Researcher: The target is bacterial ferrous iron transport protein A: MSHPAEPIHRDAISPDRVPRAREDHVAEAPVSLASLEVGATARVVSVDAEGPAGRRLQDLGFVPGTLVEVRRRAPLGDPVEFELRGTHLCLRRGEAARIRVRRA

The starting binder is this nanobody: QVQLQESGGGLVQAGGSLRLSCAASGTISNIFWRGWYRQAPGKEREFVATIESSGVTIYADSVKGRFTISRDNAKNTVYLQMNSLKPEDTAVYYCAVVRRTRPRSPYWGQGTQVTVSS

A model of the two together, with the target as the first chain:
């Protein structure tokens, strides 16, 4: 006697096992935060900036695992407003380009 | 269907250099990034380098300072210059292109073998 199986929820990647599909690895390749469109969400992988510039970005909260959302762009496309940990802050495109993220 | 074709692989001694190329057979619209992945025997395919449509580049930590990704948009081609090659760089290298719009599944090349002998 059969019964309908409920479809697997998209948000339920089956963690019973290794959760990664091979294609998801490539689709989740690191990209610069500067390249994401308004409304995109991503998690920080690292900051590619030496010295005080990198330390400043990390002090602002751009550390591995932090969830970031692209909120809006100024009319000329720079600066860009981001949200992380409930805080809104603006970065110039050059600063955001130093932040490596994976889309969420 | 656009196809990607890698070339430039081969056998090289440690410390040597190779330049990989990846040419697309046609136009891919709304490219987000182009890049290179590699897969060594018995291992998962891993990220090597990307160049975004904006020109921004990102490298895996294991290749920073040794590898350089570049592009020629007029030729629909992306390159990977590999210097100071090490035996651990031995792998099949795959070109990938990902679009900004869905589906975001990558276009893949067929792969080109790079073998670095000690």
């Amino acid at each position: 006697m059969s019964h309908p199986a409920e479809p697997i929820h998209r948000d339920a990647i089956s963690p019973d096992r290794v959760p990664r599909a091979r294609e998801d690895h490539v689709a989740e390749a690191p990209v610069s935060l500067a390249s994401l469109e308004v409304g995109a969400t991503a998690r920080v992988v690292s900051v590619d900036a030496e010295g005080p510039a990198g330390r400043r970005l990390q002090d602002l909260g751009f550390v591995p695992g932090t969830l970031v959302e692209v909120r809006r762009r100024a009319p000329l496309g720079d600066p860009v407003e981001f949200e992380l940990r409930g805080t809104h802050l603006c970065l110039r495109r050059g600063e955001a380009a130093r932040i490596r993220v994976r889309r969420a | 269907q656009v196809q990607l074709q890698e070339s430039g692989g081969g056998l090289v001694q440690a410390g040597g250099s190779l330049r990989l190329s990846c040419a697309a057979s046609g136009t891919i619209s709304n490219i987000f990034w182009r890049g290179w992945y590699r897969q060594a025997p018995g291992k998962e395919r891993e990220f090597v380098a990307t160049i975004e449509s904006s020109g921004v580049t990102i490298y895996a930590d294991s290749v920073k300072g040794r590898f350089t990704i570049s592009r020629d948009n007029a030729k629909n081609t992306v390159y990977l210059q590999m210097n100071s090659l090490k035996p651990e760089d031995t792998a099949v290298y795959y070109c990938a292109v990902v679009r900004r719009t869905r589906p975001r599944s990558p276009y893949w090349g067929q792969g080109t073998q790079v073998t670095v002998s000690s």

What is the site like?

Modeller: Much of it is a target loop, acidic at Glu23, Asp24 and Glu28 and nonpolar at Val26, Ala27, Ala29, Pro30 and Val31. The target also offers Ser32, the helical Ser35 and Ala97, and the strand residues Arg100 and Arg103. Numbering is sequential along each chain, not by an antibody scheme. All structures and binding effects here come from computation, not experiment.

Researcher: What does Arg104→Lys, in the binder's CDR3, do?

Modeller: Predicted affinity is higher, so it is kept. The starting nanobody has no reliable placement, whereas the variant docks with Lys104 grazing target Glu23. Both side chains are positive, and so faint a contact hardly explains the gain.

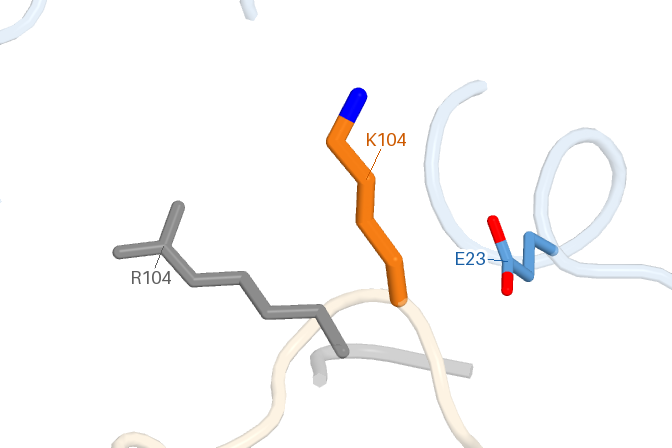
Arg104→Lys near target Glu23, with the old side chain gray, the new one orange and target residues blue. Here and below, any dashes link polar atoms that lie close in one sampled model; the discussion ignores those that don't recur across predictions.

Researcher: And adding Phe32→His in CDR1?

Modeller: Predicted affinity is much higher. Phe32 rests against target Ser35; His32 hydrogen-bonds to that serine and packs against target Val31. Histidine probably suits this spot by combining a flat ring with polar nitrogens. It is carried forward.

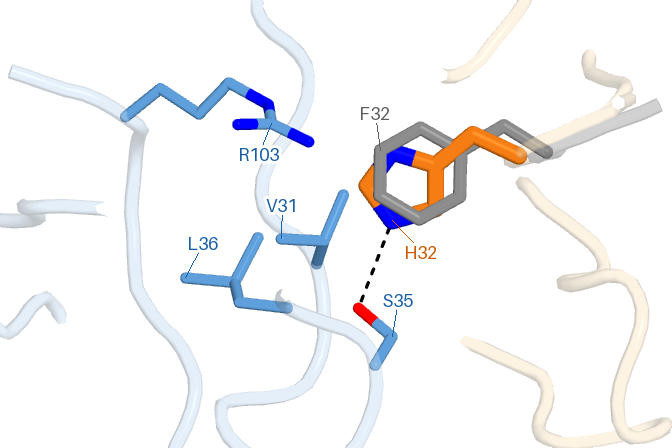
Phe32→His with target Val31, Ser35, Leu36 and Arg103.

Researcher: What about Thr50→Gly in CDR2 with Pro106→Lys in CDR3?

Modeller: The pair gives much lower predicted affinity and is dropped. Thr50 brushes target Pro30 and Pro106 has no lasting contact, yet the variant cannot be placed reliably. Both substitutions could loosen the backbone, but their effects cannot be separated.

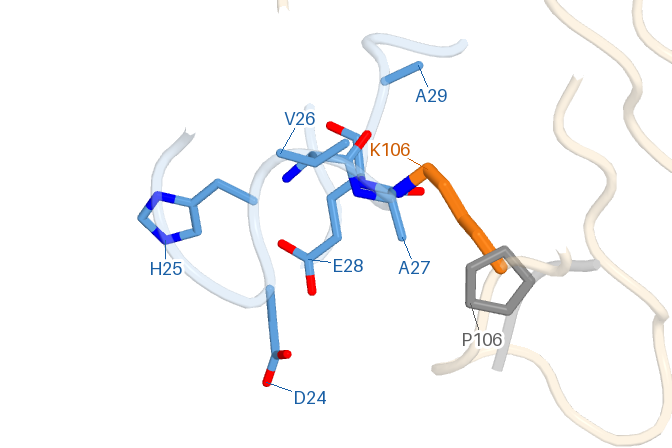
Pro106→Lys overlaid on the earlier pose, with target Asp24 through Ala29.

Researcher: How does Val56→Glu in CDR2 fare?

Modeller: Predicted affinity is lower, so valine stays. A glancing contact with target Ser32 gives way to one with target Ala97. Binder Arg100 also comes close to target Arg103, and repulsion between these positive charges may contribute.

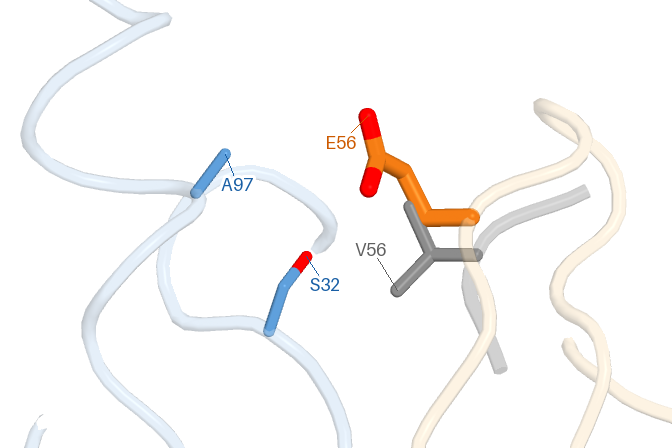
Val56→Glu with target Ser32 and Ala97.

Researcher: And Arg99→Leu with Ser105→Pro, both in CDR3?

Modeller: Together they give higher predicted affinity, and both are kept. Neither position touches the target steadily, before or after, but binder framework Tyr37 gains a hydrogen bond to the backbone of target Ala27. The benefit may be indirect, through the shape of CDR3.

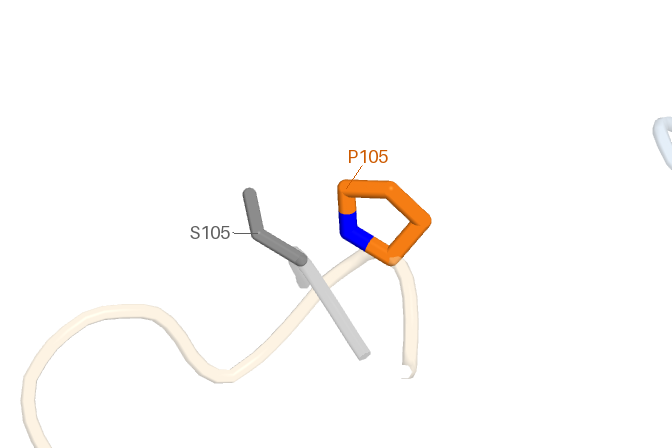
Ser105→Pro, with no target residue near enough to draw.

Researcher: What follows from Val98→Ala with Pro106→Leu in the same loop?

Modeller: Predicted affinity is higher, making this the best design so far. Neither the old nor the new residues hold a target contact, and binder Lys104 even loses a salt bridge to target Glu28. The contacts leave this gain unexplained.

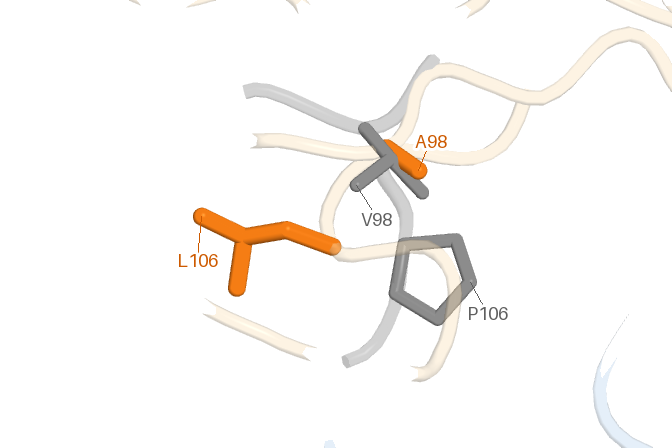
Val98→Ala and Pro106→Leu, with no target residue within drawing range.

Researcher: What about Leu106→Tyr?

Modeller: Predicted affinity is about the same, so leucine stays. The binder shifts on the target, but the aromatic ring, like leucine, finds no steady partner.

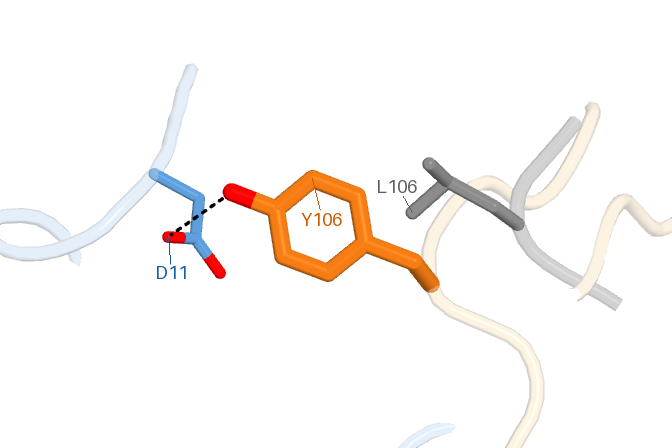
Leu106→Tyr with target Asp11.

Researcher: And Leu106→Ile?

Modeller: It leaves predicted affinity essentially unchanged and is not adopted. Neither isomer engages the target consistently. Binder Lys104 gains a hydrogen bond to the backbone of target Asp24, without evident benefit.

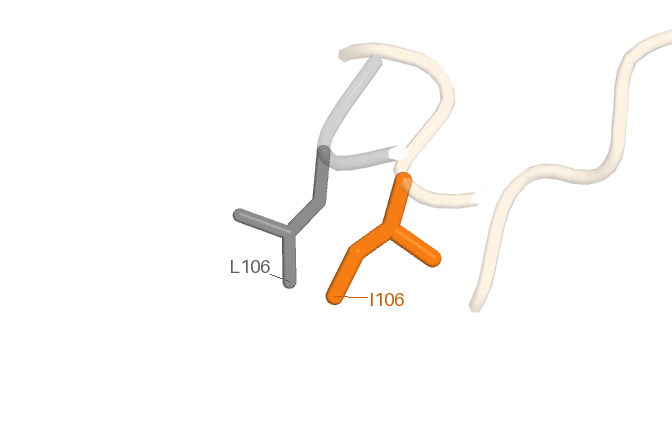
Leu106→Ile, with no target residue close enough to show.

Researcher: Back in CDR1, what does His32→Asp do?

Modeller: Predicted affinity is much lower, and histidine is retained. Aspartate trades the packing on target Val31 and the hydrogen bond to target Ser35 for a salt bridge with target Arg103, and the binder moves. The charge pair apparently cannot replace the ring's fit.

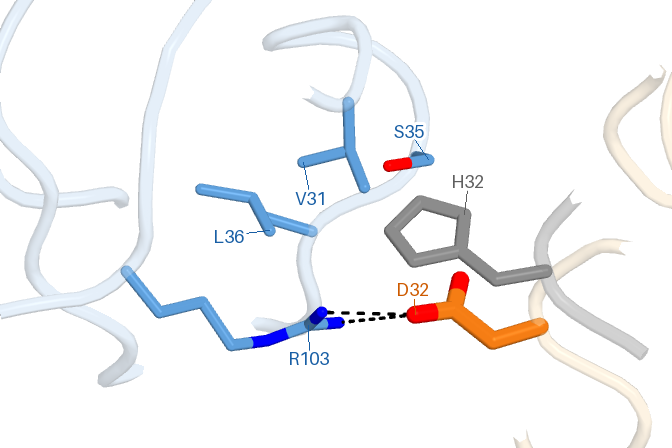
His32→Asp with target Val31, Ser35, Leu36 and Arg103.

Researcher: This round pairs Arg100→Lys with Lys104→Leu in CDR3. What happens?

Modeller: Predicted affinity barely moves, and neither is kept. Binder Arg100 hydrogen-bonds to the backbone of target Ser35, while Lys100 uses its own backbone to bond with target Arg103. Binder position 104 swaps a hydrogen bond to the backbone of target Glu23 for packing against target Glu28. These exchanges may roughly balance.

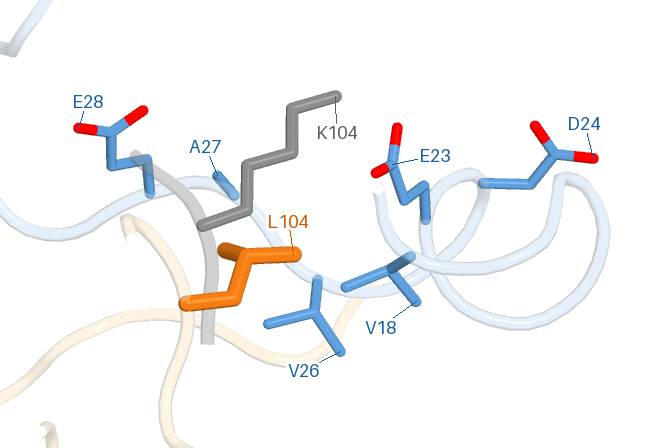
Lys104→Leu with target Glu23, Asp24, Val26 and Glu28.

Researcher: And Arg100→His with Pro103→Asn, also in CDR3?

Modeller: Predicted affinity is similar, so the pair is set aside. His100 likewise replaces the bond to target Ser35 with a backbone hydrogen bond to target Arg103. Asn103 preserves proline's packing on target Glu28 and also reaches target Arg103, for no net gain.

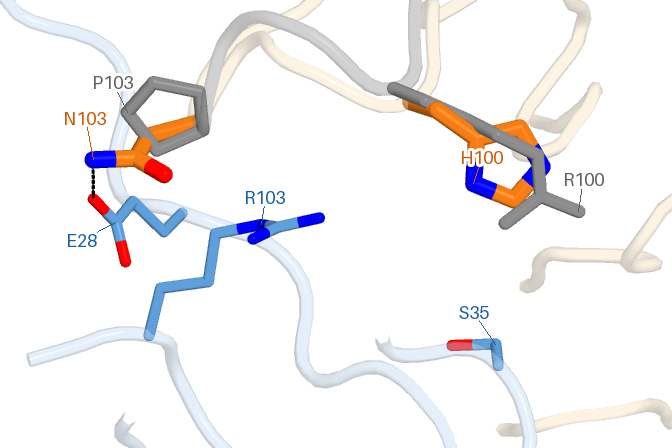
Arg100→His and Pro103→Asn with target Glu28, Ser35 and Arg103.

Researcher: What about Glu52→Met in CDR2?

Modeller: That makes predicted affinity much lower, so glutamate stays. Glu52 lies against target Ser32 and hydrogen-bonds to both its side chain and its backbone. Methionine only packs against target Val31. It has similar reach but no carboxylate, so the lost bonds are the likely cost.

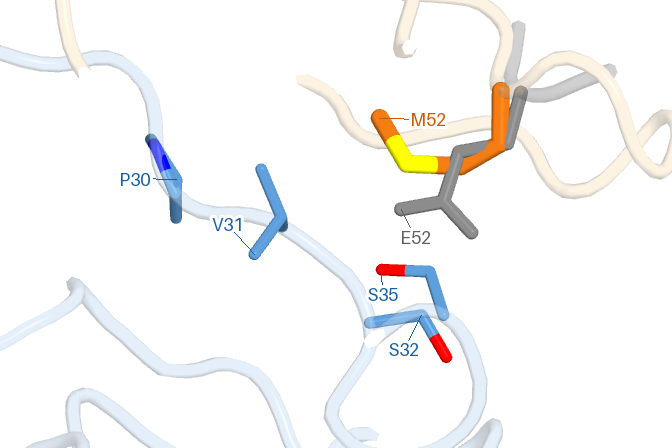
Glu52→Met with target Pro30, Val31, Ser32 and Ser35.

Researcher: How about Ile58→Tyr in CDR2 with Arg100→Gln in CDR3?

Modeller: Predicted affinity is much lower, and both are discarded. Ile58 nestles against target Pro30, Val31 and Arg100. Tyrosine exchanges Pro30 for Ser32 and bonds to the target backbone at Ser32 and Ala97. The binder shifts, its Thr57 loses a backbone hydrogen bond to target Arg100, and its Lys104 presses against the like-charged target Arg103. Gln100 keeps the bond to target Ser35, so tyrosine's bulk is a plausible cause, though not an isolated one.

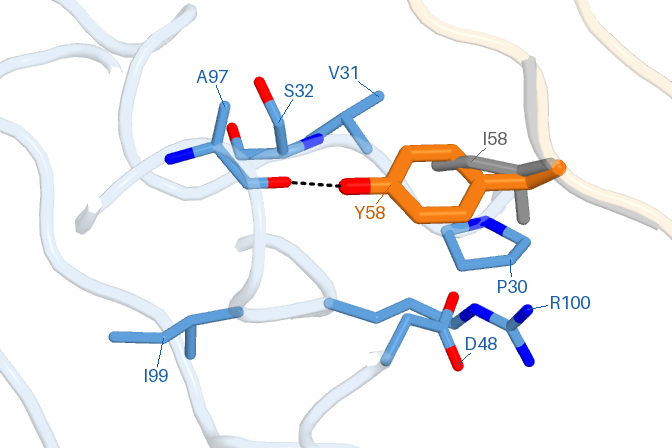
Ile58→Tyr with target Pro30, Val31, Ser32, Ala97 and Arg100.

Researcher: And Thr57→Glu in CDR2?

Modeller: Predicted affinity holds level, and threonine remains. Either residue bonds to target Arg100 through its backbone, which probably explains why the side chain matters little here.

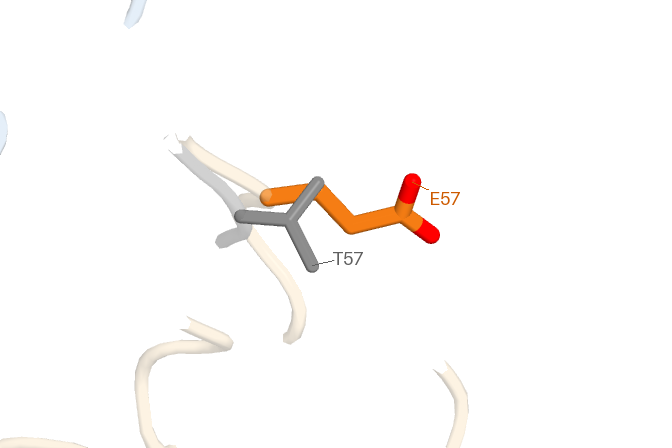
Thr57→Glu, with no target residue near enough to draw.

Researcher: What do Thr50→Lys and Thr57→Tyr do together in CDR2?

Modeller: They give much lower predicted affinity and are rejected. Thr50 skims target Ala29 and Pro30, and Thr57 bonds to target Arg100, but the variant has no dependable binding mode. A long, charged lysine may fit poorly by that nonpolar patch, though tyrosine could also contribute.

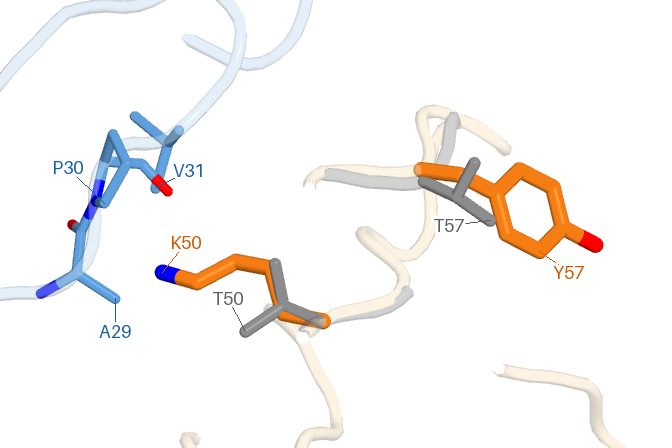
Thr50→Lys and Thr57→Tyr overlaid on the earlier pose, with target Ala29, Pro30 and Val31.

Researcher: And Glu52→Asn with Ile58→His, in that same loop?

Modeller: Predicted affinity is far lower, so neither is taken up. No convincing docked arrangement remains. The shorter asparagine may miss glutamate's bonds to target Ser32, while polar histidine may spoil isoleucine's packing on target Pro30, Val31 and Arg100.

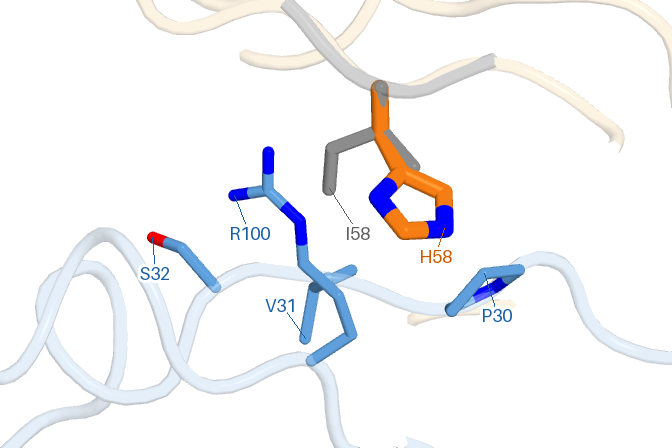
Ile58→His overlaid on the earlier pose, with target Pro30, Val31, Ser32 and Arg100.

Researcher: What does Pro105→Asn do in CDR3?

Modeller: There is little change in predicted affinity, and proline stays. Neither residue has a stable target contact. Binder Pro103 gains packing against target Arg103 while binder Arg100 nears that same positive charge, effects that may cancel.

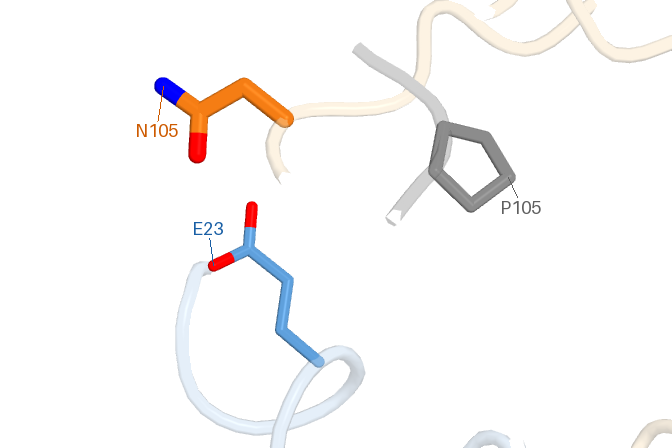
Pro105→Asn with target Glu23.

Researcher: And Thr50→Ser in CDR2 with Arg100→Tyr in CDR3?

Modeller: Predicted affinity roughly matches that of the best design so far, which stands. Serine loses threonine's light touch on target Ala29 and Pro30. Tyr100 gives up the hydrogen bond and merely grazes target Ser35 and Arg103, and binder Tyr37 stops packing against target Ala29. The contacts do not explain why these losses cost so little.

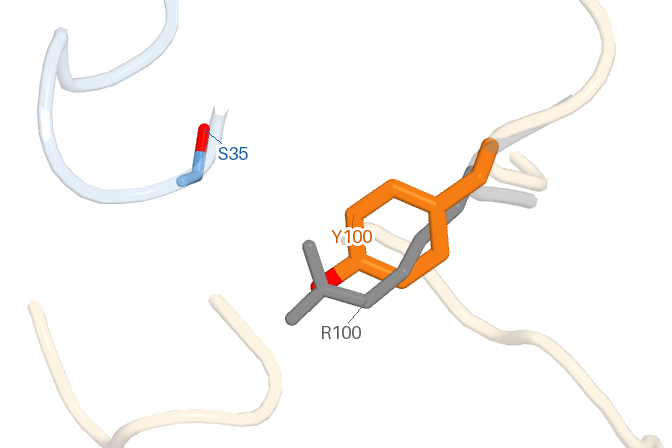
Arg100→Tyr with target Ser35.

Researcher: Which design is best overall?

Modeller: The one from round six, carrying Phe32→His, Val98→Ala, Arg99→Leu, Arg104→Lys, Ser105→Pro and Pro106→Leu. Its predicted affinity is much higher than the starting nanobody's, and its interface is modelled with confidence. Its sequence is: QVQLQESGGGLVQAGGSLRLSCAASGTISNIHWRGWYRQAPGKEREFVATIESSGVTIYADSVKGRFTISRDNAKNTVYLQMNSLKPEDTAVYYCAVALRTRPKPLYWGQGTQVTVSS

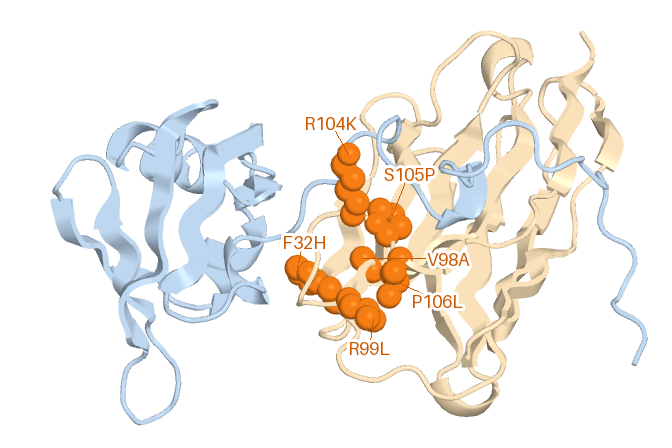
The whole final complex, with the target pale blue, the binder pale orange and side chains that differ from the start as orange spheres.

Researcher: So what does this target want from a binder?

Modeller: The predictions favor hydrogen bonds to the target's serines alongside packing on its nonpolar loop. The clearest cases are a polar ring, binder His32, at target Val31 and Ser35, and a carboxylate, binder Glu52, at target Ser32. A branched, nonpolar Ile58 and a small residue at binder position 50 also seem preferred, though only paired substitutions support that.

The binder's framework Tyr37, Arg45, Phe47 and Trp108, with CDR1 Trp33, cover target Val26, Ala29 and Pro30, but none is varied here. Binder Thr57 contributes through its backbone. CDR3 positions 100, 103 and 104 touch the target yet tolerate other side chains, and that loop can yield predicted gains away from any contact.

The predictions argue against aspartate at binder position 32, methionine at 52 and, less certainly, rings at 58 or glycine and lysine at 50. Bringing positive charge near target Arg103 is a possible liability, and an added salt bridge or hydrogen bond is not favored when it displaces the existing fit.